Q: The target is an EVE domain-containing protein from Thermococcus, possibly just one domain of it.

Its sequence is: MGSLAKYWIETSGPPTIDYIGKILVSPADKGYWKNMEKVSKGDIVYHYITSKGPEPVRRSFIGKSTVKEPAVQYDLDGMLDYVQSIIGENWDSRWEEFAKNRWGDYETFYIVELENFQRFSPPIPLKILKGVFRPTPMYLRSAPMKLVTMLEKGI

The starting design, a 71-residue minibinder, is: SIDDLSEEAKDELLTIVFNLIEKISNKSDEAGEYEDKSNKVIKFLIRLASKLGGGDASIKEYAEEFFDFDD

Modelled complex:
Amino acid sequence: MGSLAKYWIETSGPPTIDYIGKILVSPADKGYWKNMEKVSKGDIVYHYITSKGPEPVRRSFIGKSTVKEPAVQYDLDGMLDYVQSIIGENWDSRWEEFAKNRWGDYETFYIVELENFQRFSPPIPLKILKGVFRPTPMYLRSAPMKLVTMLEKGI
Amino acid sequence: SIDDLSEEAKDELLTIVFNLIEKISNKSDEAGEYEDKSNKVIKFLIRLASKLGGGDASIKEYAEEFFDFDD
């Protein structure tokens, strides 16, 4: 049995757009974020930007990445250090407020390393994907194969 | 009552709830059909997840994206 790449969808919005294509980050929670544990090296991640994102990328797939390293566990400070090293000068008071509100109540986190980010040019908007994809309330979700086929064609 | 559950039990139920949301969503996406029954089940599961998650901001944000899509 050969190892077959899995296909995932990451759902992102501000400010975490700043590290799209570089890492996946979540609390290490067995409930809401359990799919982070299922990611394997070589898997493909498609990046969807929510309605909270800026134009022209809002409600669009902006690209795809390959998983370089599956989930590694960090404590809060270790995760924050890693994120800051990735986003650099973009770390500001907006980021500090987000990190406190979204991550501050958790003690352990997963980080997945990504590589080979390939931007779609132009972004592929949700409106032309009706019938094959509807956003769900999940950070990381398995991608339906009809959607994968359409994204790989470039519509 | 959900308030009577341990944190571990809430997490196990939350895992089940999100697995169900994913399965229903993928089935709908593969069929290209978004039935009213499936939408109602997903909405119920999102509300249950909110209770199990104690008002987690991530659950609220992603739920808004789902509800806004149906317009």

What is the site like?

A: It is largely loops, including target Asp29 to Trp33 and Lys130 to Tyr139, and mixes aromatic and nonpolar side chains with lysines and arginines. All structures and binding effects here are computed, not measured, and may be mistaken.

Q: The first step mutates the binder with E61R and E65R. Glu61 forms a salt bridge with target Arg102, and Glu65 hydrogen-bonds to target Tyr48 and Ser51. Does the variant lose affinity?

A: Yes, predicted affinity is lost. Arg61 sits near the like charge of target Arg102, and Arg65 only grazes target Lys52. Repulsion and lost hydrogen bonds probably both contribute.

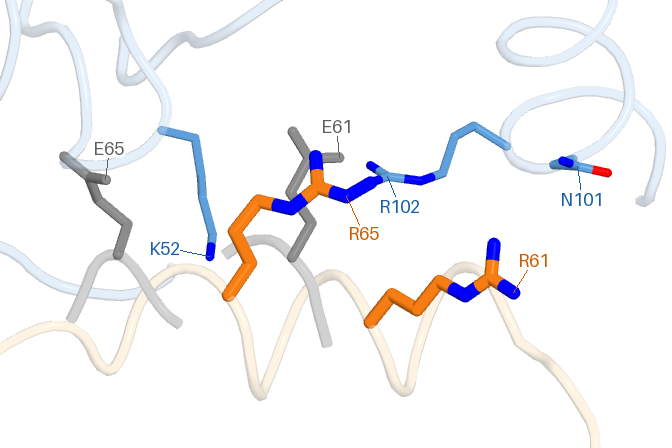
E61R and E65R near target Lys52 and Arg102, with the old binder laid onto the new pose, old side chains gray, new ones orange and target residues blue. In every panel, a dashed line is a polar contact in that particular model; the text goes by what most predictions agree on, which may be fewer bonds.

Q: Back on the starting design come I21G, E30I and F66Y. The original residues touch target Pro137, Pro144 and Arg134, respectively. Is binding better, worse or the same?

A: Far worse, by prediction. The variant has no reliable placement on the target, so its contacts cannot explain why. Glycine may destabilize helix 1, but no mutation is tested alone.

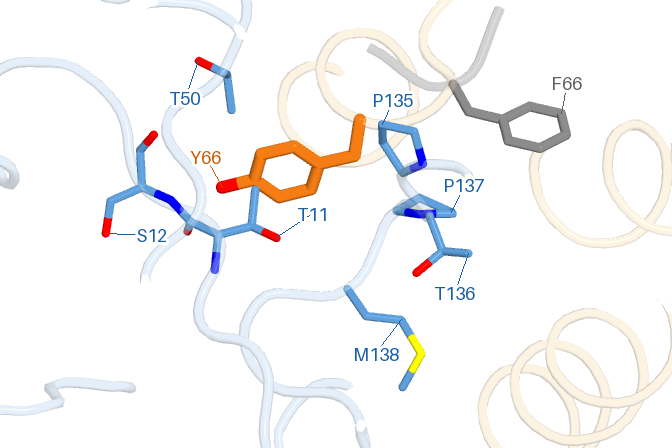
F66Y, laid onto the earlier design's pose, near target Thr50, Pro135 and Pro137.

Q: Binder Phe18 rests against target Tyr32 and Met138, while Glu22 hydrogen-bonds to target Asn35 and Ser142. With F18I and E22M, does the binder hold on as well as before?

A: No, it is expected to hold on less well. Ile18 keeps only target Tyr32, and Met22 only target Met138. Methionine cannot replace the carboxylate's hydrogen bonds, a likely part of the cost.

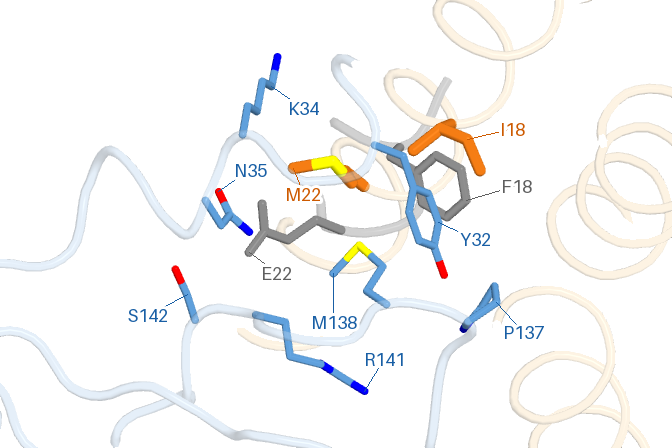
F18I and E22M among target Tyr32, Asn35, Met138 and Ser142.

Q: E22N shortens that same glutamate, and N26D replaces an asparagine hydrogen-bonded to target Arg141. Does the pair sacrifice binding strength?

A: Yes, modelled strength is sacrificed. Asn22 touches target Met138 without the former hydrogen bonds, and Asp26 hardly reaches target Arg141 despite its opposite charge. Asparagine may be too short at position 22.

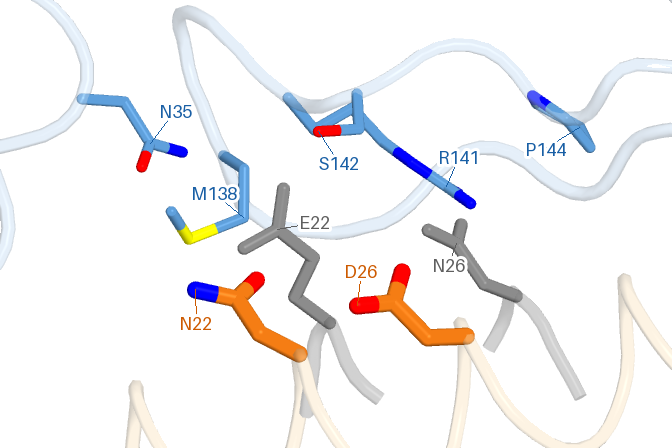
E22N and N26D beside target Asn35, Arg141 and Ser142.

Q: F18L changes the ring lying on target Tyr32 and Met138, and S58A a serine touching target Arg102. Would this bind better or worse than the best design so far?

A: Neither; it is predicted to be about the same, so the starting design stays. Leu18 keeps both partners, and Ala58 touches target Trp33 and Arg102. Position 18 apparently needs no aromatic ring.

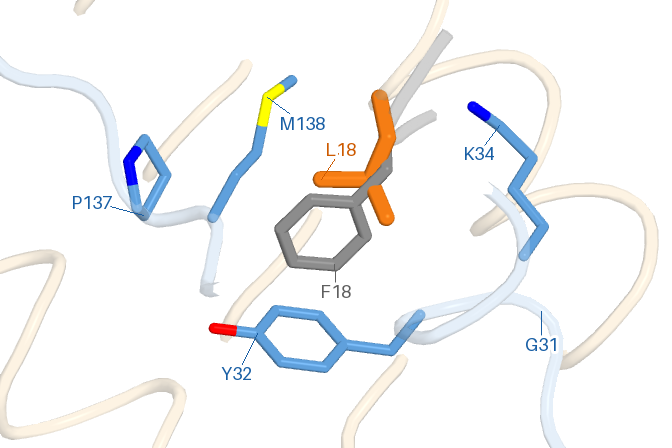
F18L beside target Tyr32 and Met138.

Q: Binder Asn39 hydrogen-bonds to target Arg134. Binder Tyr62 bonds to the target's Thr11 backbone and contacts its Tyr32, Pro137 and Tyr139. Are N39L and Y62H likely to hurt the interaction?

A: No, they are predicted to help, and both are carried forward. His62 hydrogen-bonds to target Tyr32 while staying against Pro137 and Tyr139; Leu39 merely brushes target Arg134. The smaller polar ring may fit better, though either mutation could be responsible.

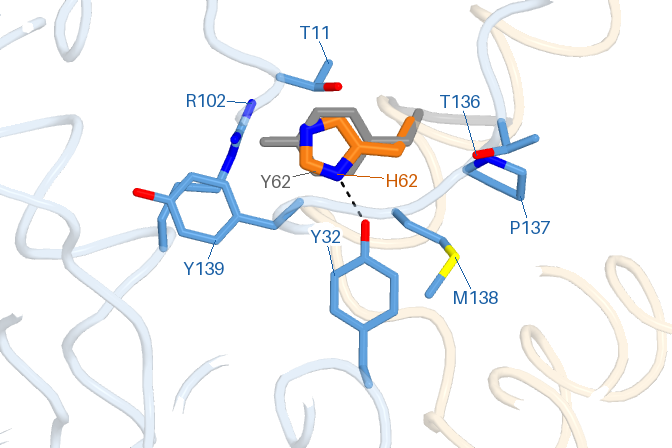
Y62H among target Thr11, Tyr32, Pro137 and Tyr139.

Q: Next come Y34L, A57Y and D70E. Tyr34 leans on target Arg134, Asp70 forms a salt bridge with it, and Ala57 touches target Arg102. Does this variant lose affinity?

A: Yes, computed affinity falls. Leu34 and Tyr57 keep those partners, but Glu70 makes no lasting contact, and binder Phe66 loses its backbone hydrogen bond to target Arg134. A looser grip on that arginine may be the cause.

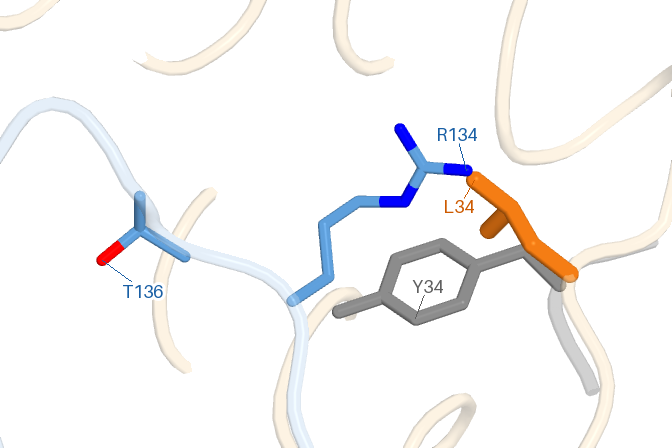
Y34L near target Arg134 and Thr136.

Q: Binder Phe18 now contacts target Tyr32, Pro137 and Met138, while Asp68 skims target Ser51 and Arg59. Is binding better, worse or the same with F18Q and D68N?

A: Better in the prediction, making this the best design so far. Gln18 stays against target Tyr32 and hydrogen-bonds to the target's Pro137 backbone; Asn68 remains peripheral. That bond may help, although the mutations are not separated and salt bridges to target Lys52 and Arg134 disappear.

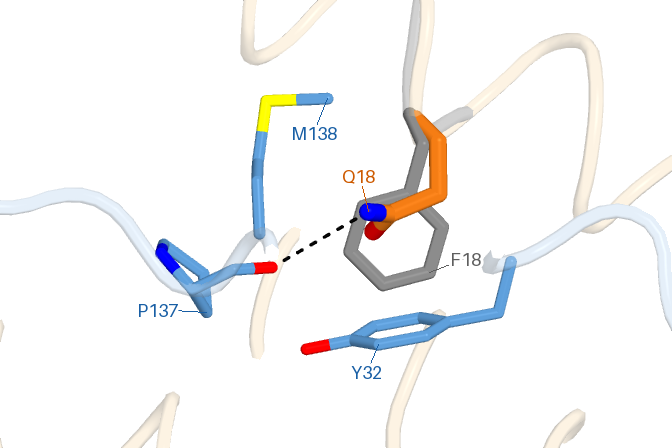
F18Q with target Tyr32, Pro137 and Met138.

Q: Binder Phe69 nestles against target Leu126, Arg134 and Pro135, and Asp71 grazes target Arg59. With F69A and D71N, does the binder hold on as well?

A: No, its predicted hold is weaker. Ala69 loses target Leu126 and a backbone hydrogen bond to target Arg59, which Asn71 still only grazes. Alanine is probably too small to cover this patch.

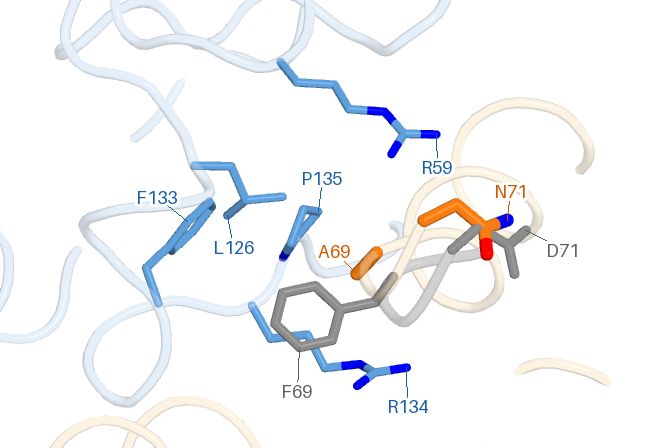
F69A and D71N near target Arg59, Leu126 and Pro135.

Q: The next step combines F69A with D29A and S58M. Binder Asp29 forms a salt bridge with target Arg141 and bonds to the target's Arg134 backbone; Ser58 hydrogen-bonds to target Arg102. Is strength sacrificed?

A: No, predicted strength is preserved, though the mutations are not kept. Ala29 retains target Val132 and Pro144, Met58 reaches target Tyr32, and the Ala69 backbone bonds to target Lys130. New packing, also seen at binder Gln18 and Ile21, may offset the losses.

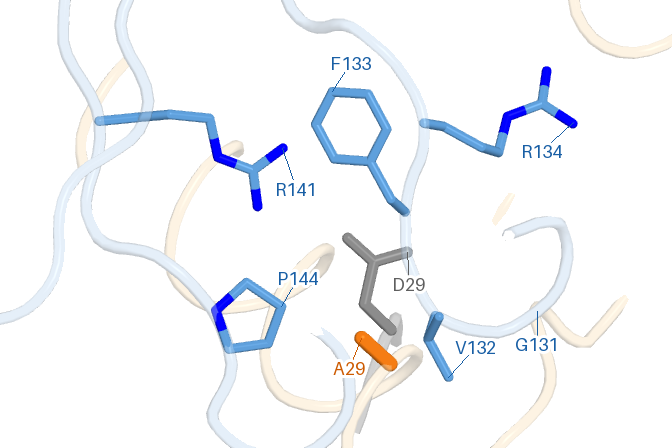
D29A among target Val132, Arg134, Arg141 and Pro144.

Q: Binder Asp11 contacts target Lys30 and Gly31, Tyr34 touches target Arg134, and Asp56 hydrogen-bonds to target Tyr106. Would a variant with D11T, Y34D and D56E bind better or worse?

A: Far worse than the best design so far, the prediction says. No dependable bound arrangement emerges, which leaves the cause unresolved.

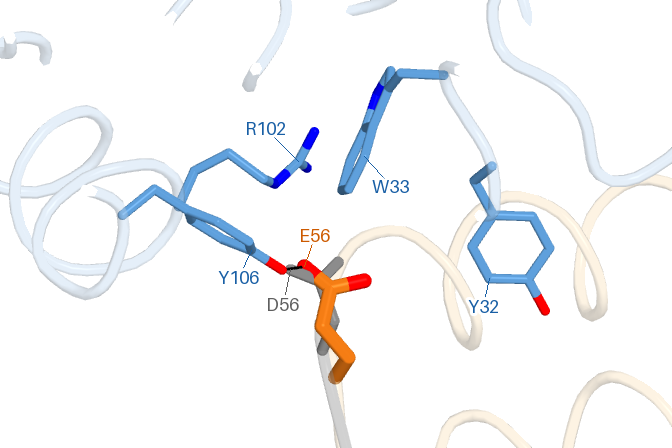
D56E near target Trp33, Arg102 and Tyr106.

Q: T15V replaces a threonine touching target Lys34, and D56N neutralizes the aspartate bonded to target Tyr106. Is that likely to hurt?

A: Yes, it is expected to hurt badly. Yet Val15 touches target Gly31 and Lys34, and Asn56 keeps its bond, so local contacts explain little. Losses elsewhere, including binder Gln18's bond to target Pro137, may matter.

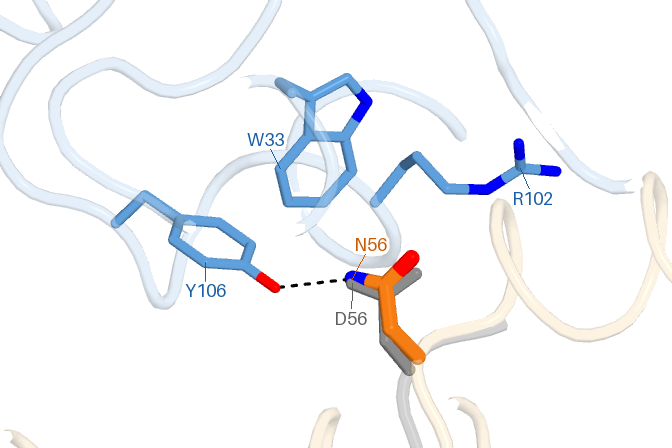
D56N beside target Trp33, Arg102 and Tyr106.

Q: Now take L14V, E33K and S58Y. Leu14 touches target Lys30 and Tyr32, binder Glu33 has no stable partner, and Ser58 bonds to target Arg102. Is affinity lost?

A: No, predicted affinity rises, and all three are kept. Tyr58 fits among target Tyr32, Trp33, Pro137, Met138 and Tyr139 and hydrogen-bonds to the target's Thr11 backbone. Val14 touches target Gly31 and Tyr32, while binder Lys33 stays unengaged. Filling that aromatic pocket is the likeliest benefit, though S58Y is not isolated.

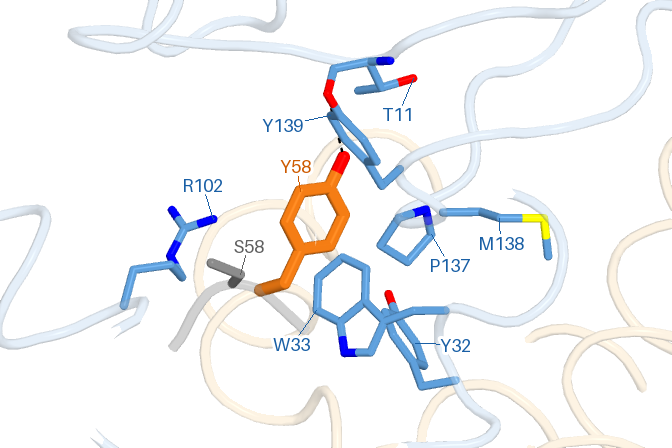
S58Y among target Thr11, Tyr32, Trp33 and Tyr139.

Q: Y58M replaces that tyrosine, and F69A removes the ring lying on target Leu126, Lys130, Arg134 and Pro135. Is binding better, worse or the same?

A: Far worse, as modelled. Met58 touches target Tyr32, Trp33 and Arg102 but misses the rest of the pocket, and Ala69 keeps only target Arg134 and Pro135. Two anchors seem to weaken together.

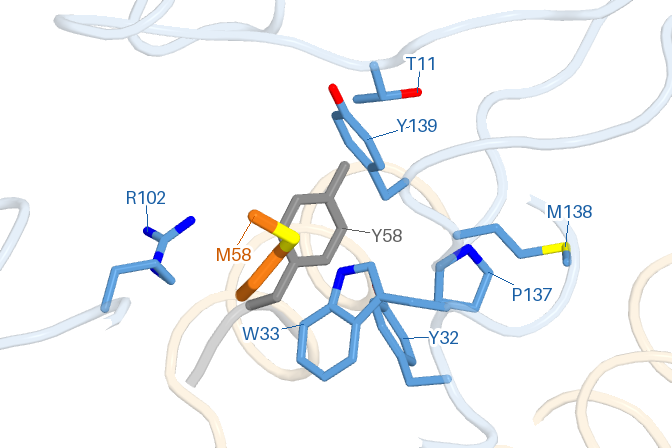
Y58M with target Tyr32, Trp33, Arg102 and Tyr139.

Q: Suppose Y58M comes instead with G54P, changing a loop glycine whose backbone bonds to target Trp33 and Tyr106. Does the binder still hold on as well?

A: No, its computed hold is much weaker. Pro54 loses those bonds, and Met58 contacts only target Trp33 and Arg102. Proline lacks a backbone NH and restricts the loop, which could compound the loss of the ring.

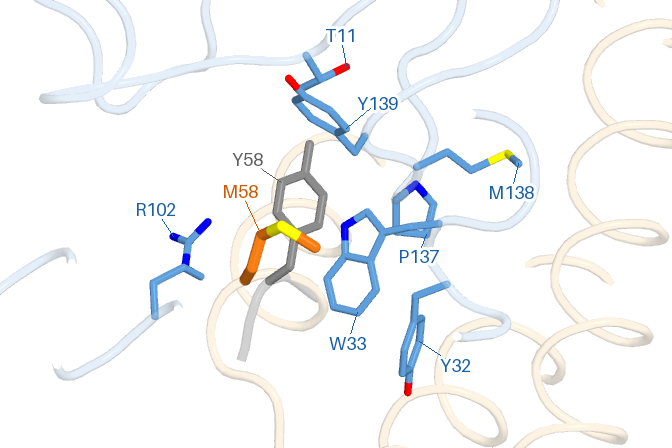
Y58M near target Trp33, Arg102 and Pro137.

Q: V14L restores leucine where valine touches target Gly31 and Tyr32, and F69A again removes the ring from target Leu126 and Lys130. Does this sacrifice strength?

A: Yes, a great deal of predicted strength. Leu14 touches only target Tyr32, and Ala69 only target Arg134 and Pro135. Binder Tyr58 is still present, so it apparently cannot carry the interface alone.

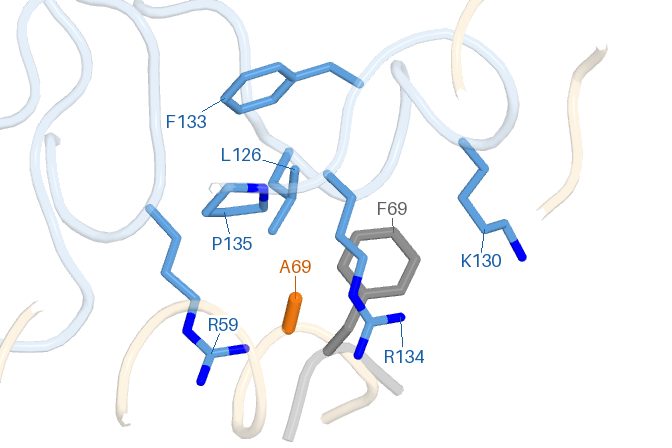
F69A near target Leu126, Lys130, Arg134 and Pro135.

Q: D29L, Y58M and I59M change the aspartate paired with target Arg141, the pocket tyrosine and an isoleucine on target Tyr32. Would this bind better or worse?

A: Predicted binding is far worse. Leu29 keeps the packing but loses the salt bridge and hydrogen bond, Met58 touches only target Tyr139, and Met59 stays on target Tyr32. Lost polar contacts and an underfilled pocket plausibly add up.

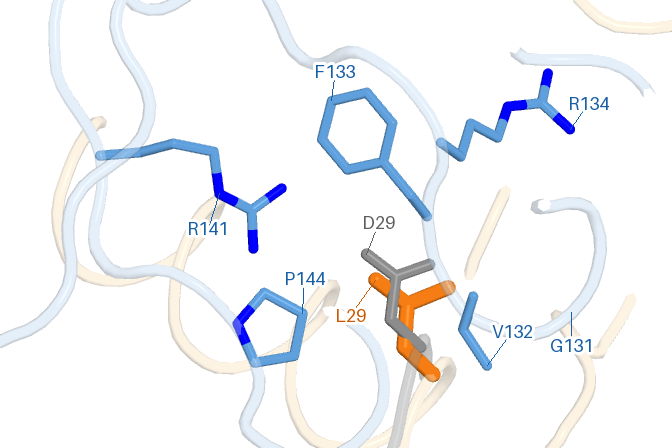
D29L among target Val132, Phe133, Arg141 and Pro144.

Q: D29A and Y58F alter the same aspartate and tyrosine, and D70G a residue now without a lasting contact. Are they likely to hurt?

A: Yes, they are predicted to hurt. Phe58 contacts target Tyr32, Met138 and Tyr139 but has no hydroxyl for target Thr11, and Ala29 loses its polar contacts. A new backbone bond from Gly70 to target Lys130 apparently does not compensate.

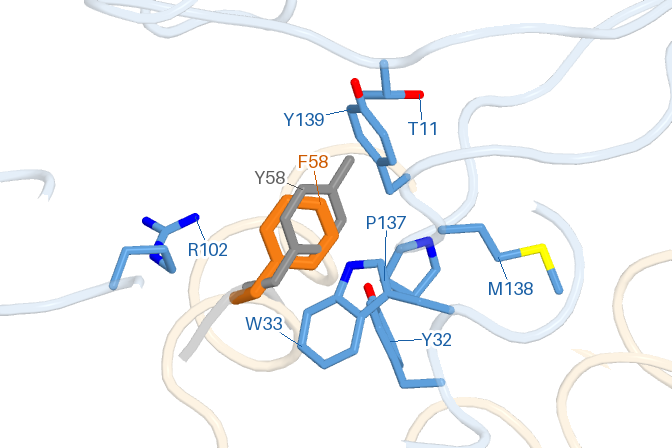
Y58F among target Thr11, Tyr32, Met138 and Tyr139.

Q: Which design is best overall?

A: The one from step 13, carrying L14V, F18Q, E33K, N39L, S58Y, Y62H and D68N. It is predicted to bind far better than the start, with a confidently modelled interface.

Its sequence is: SIDDLSEEAKDELVTIVQNLIEKISNKSDEAGKYEDKSLKVIKFLIRLASKLGGGDAYIKEHAEEFFNFDD

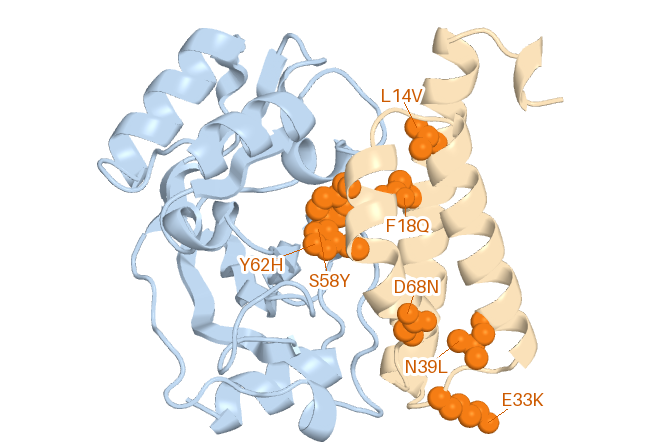
The whole final complex, with the target pale blue, the binder pale orange and side chains that differ from the start as orange spheres.

Q: What does this target want from a binder?

A: Since the mutations come in groups, single positions are judged by inference. The predictions favor tyrosine at binder position 58, filling the pocket by target Tyr32 and Tyr139 and bonding to target Thr11, and phenylalanine at 69, covering target Leu126 and Pro135. Around these, they favor the binder's compact Val14 and polar Gln18 and His62, with Gly54 in the loop.

They also favor keeping the binder's acidic side chains: Asp29 for target Arg141, Glu61 for target Arg102, Glu22 for target Asn35 and Ser142, and Glu65 for target Tyr48 and Ser51. Binder Asp11 and Asp56 are safest left alone, though the reason is unclear. The predictions disfavor arginines at 61 and 65, proline at 54, methionine or phenylalanine in place of Tyr58 and, in most combinations, alanine at 69.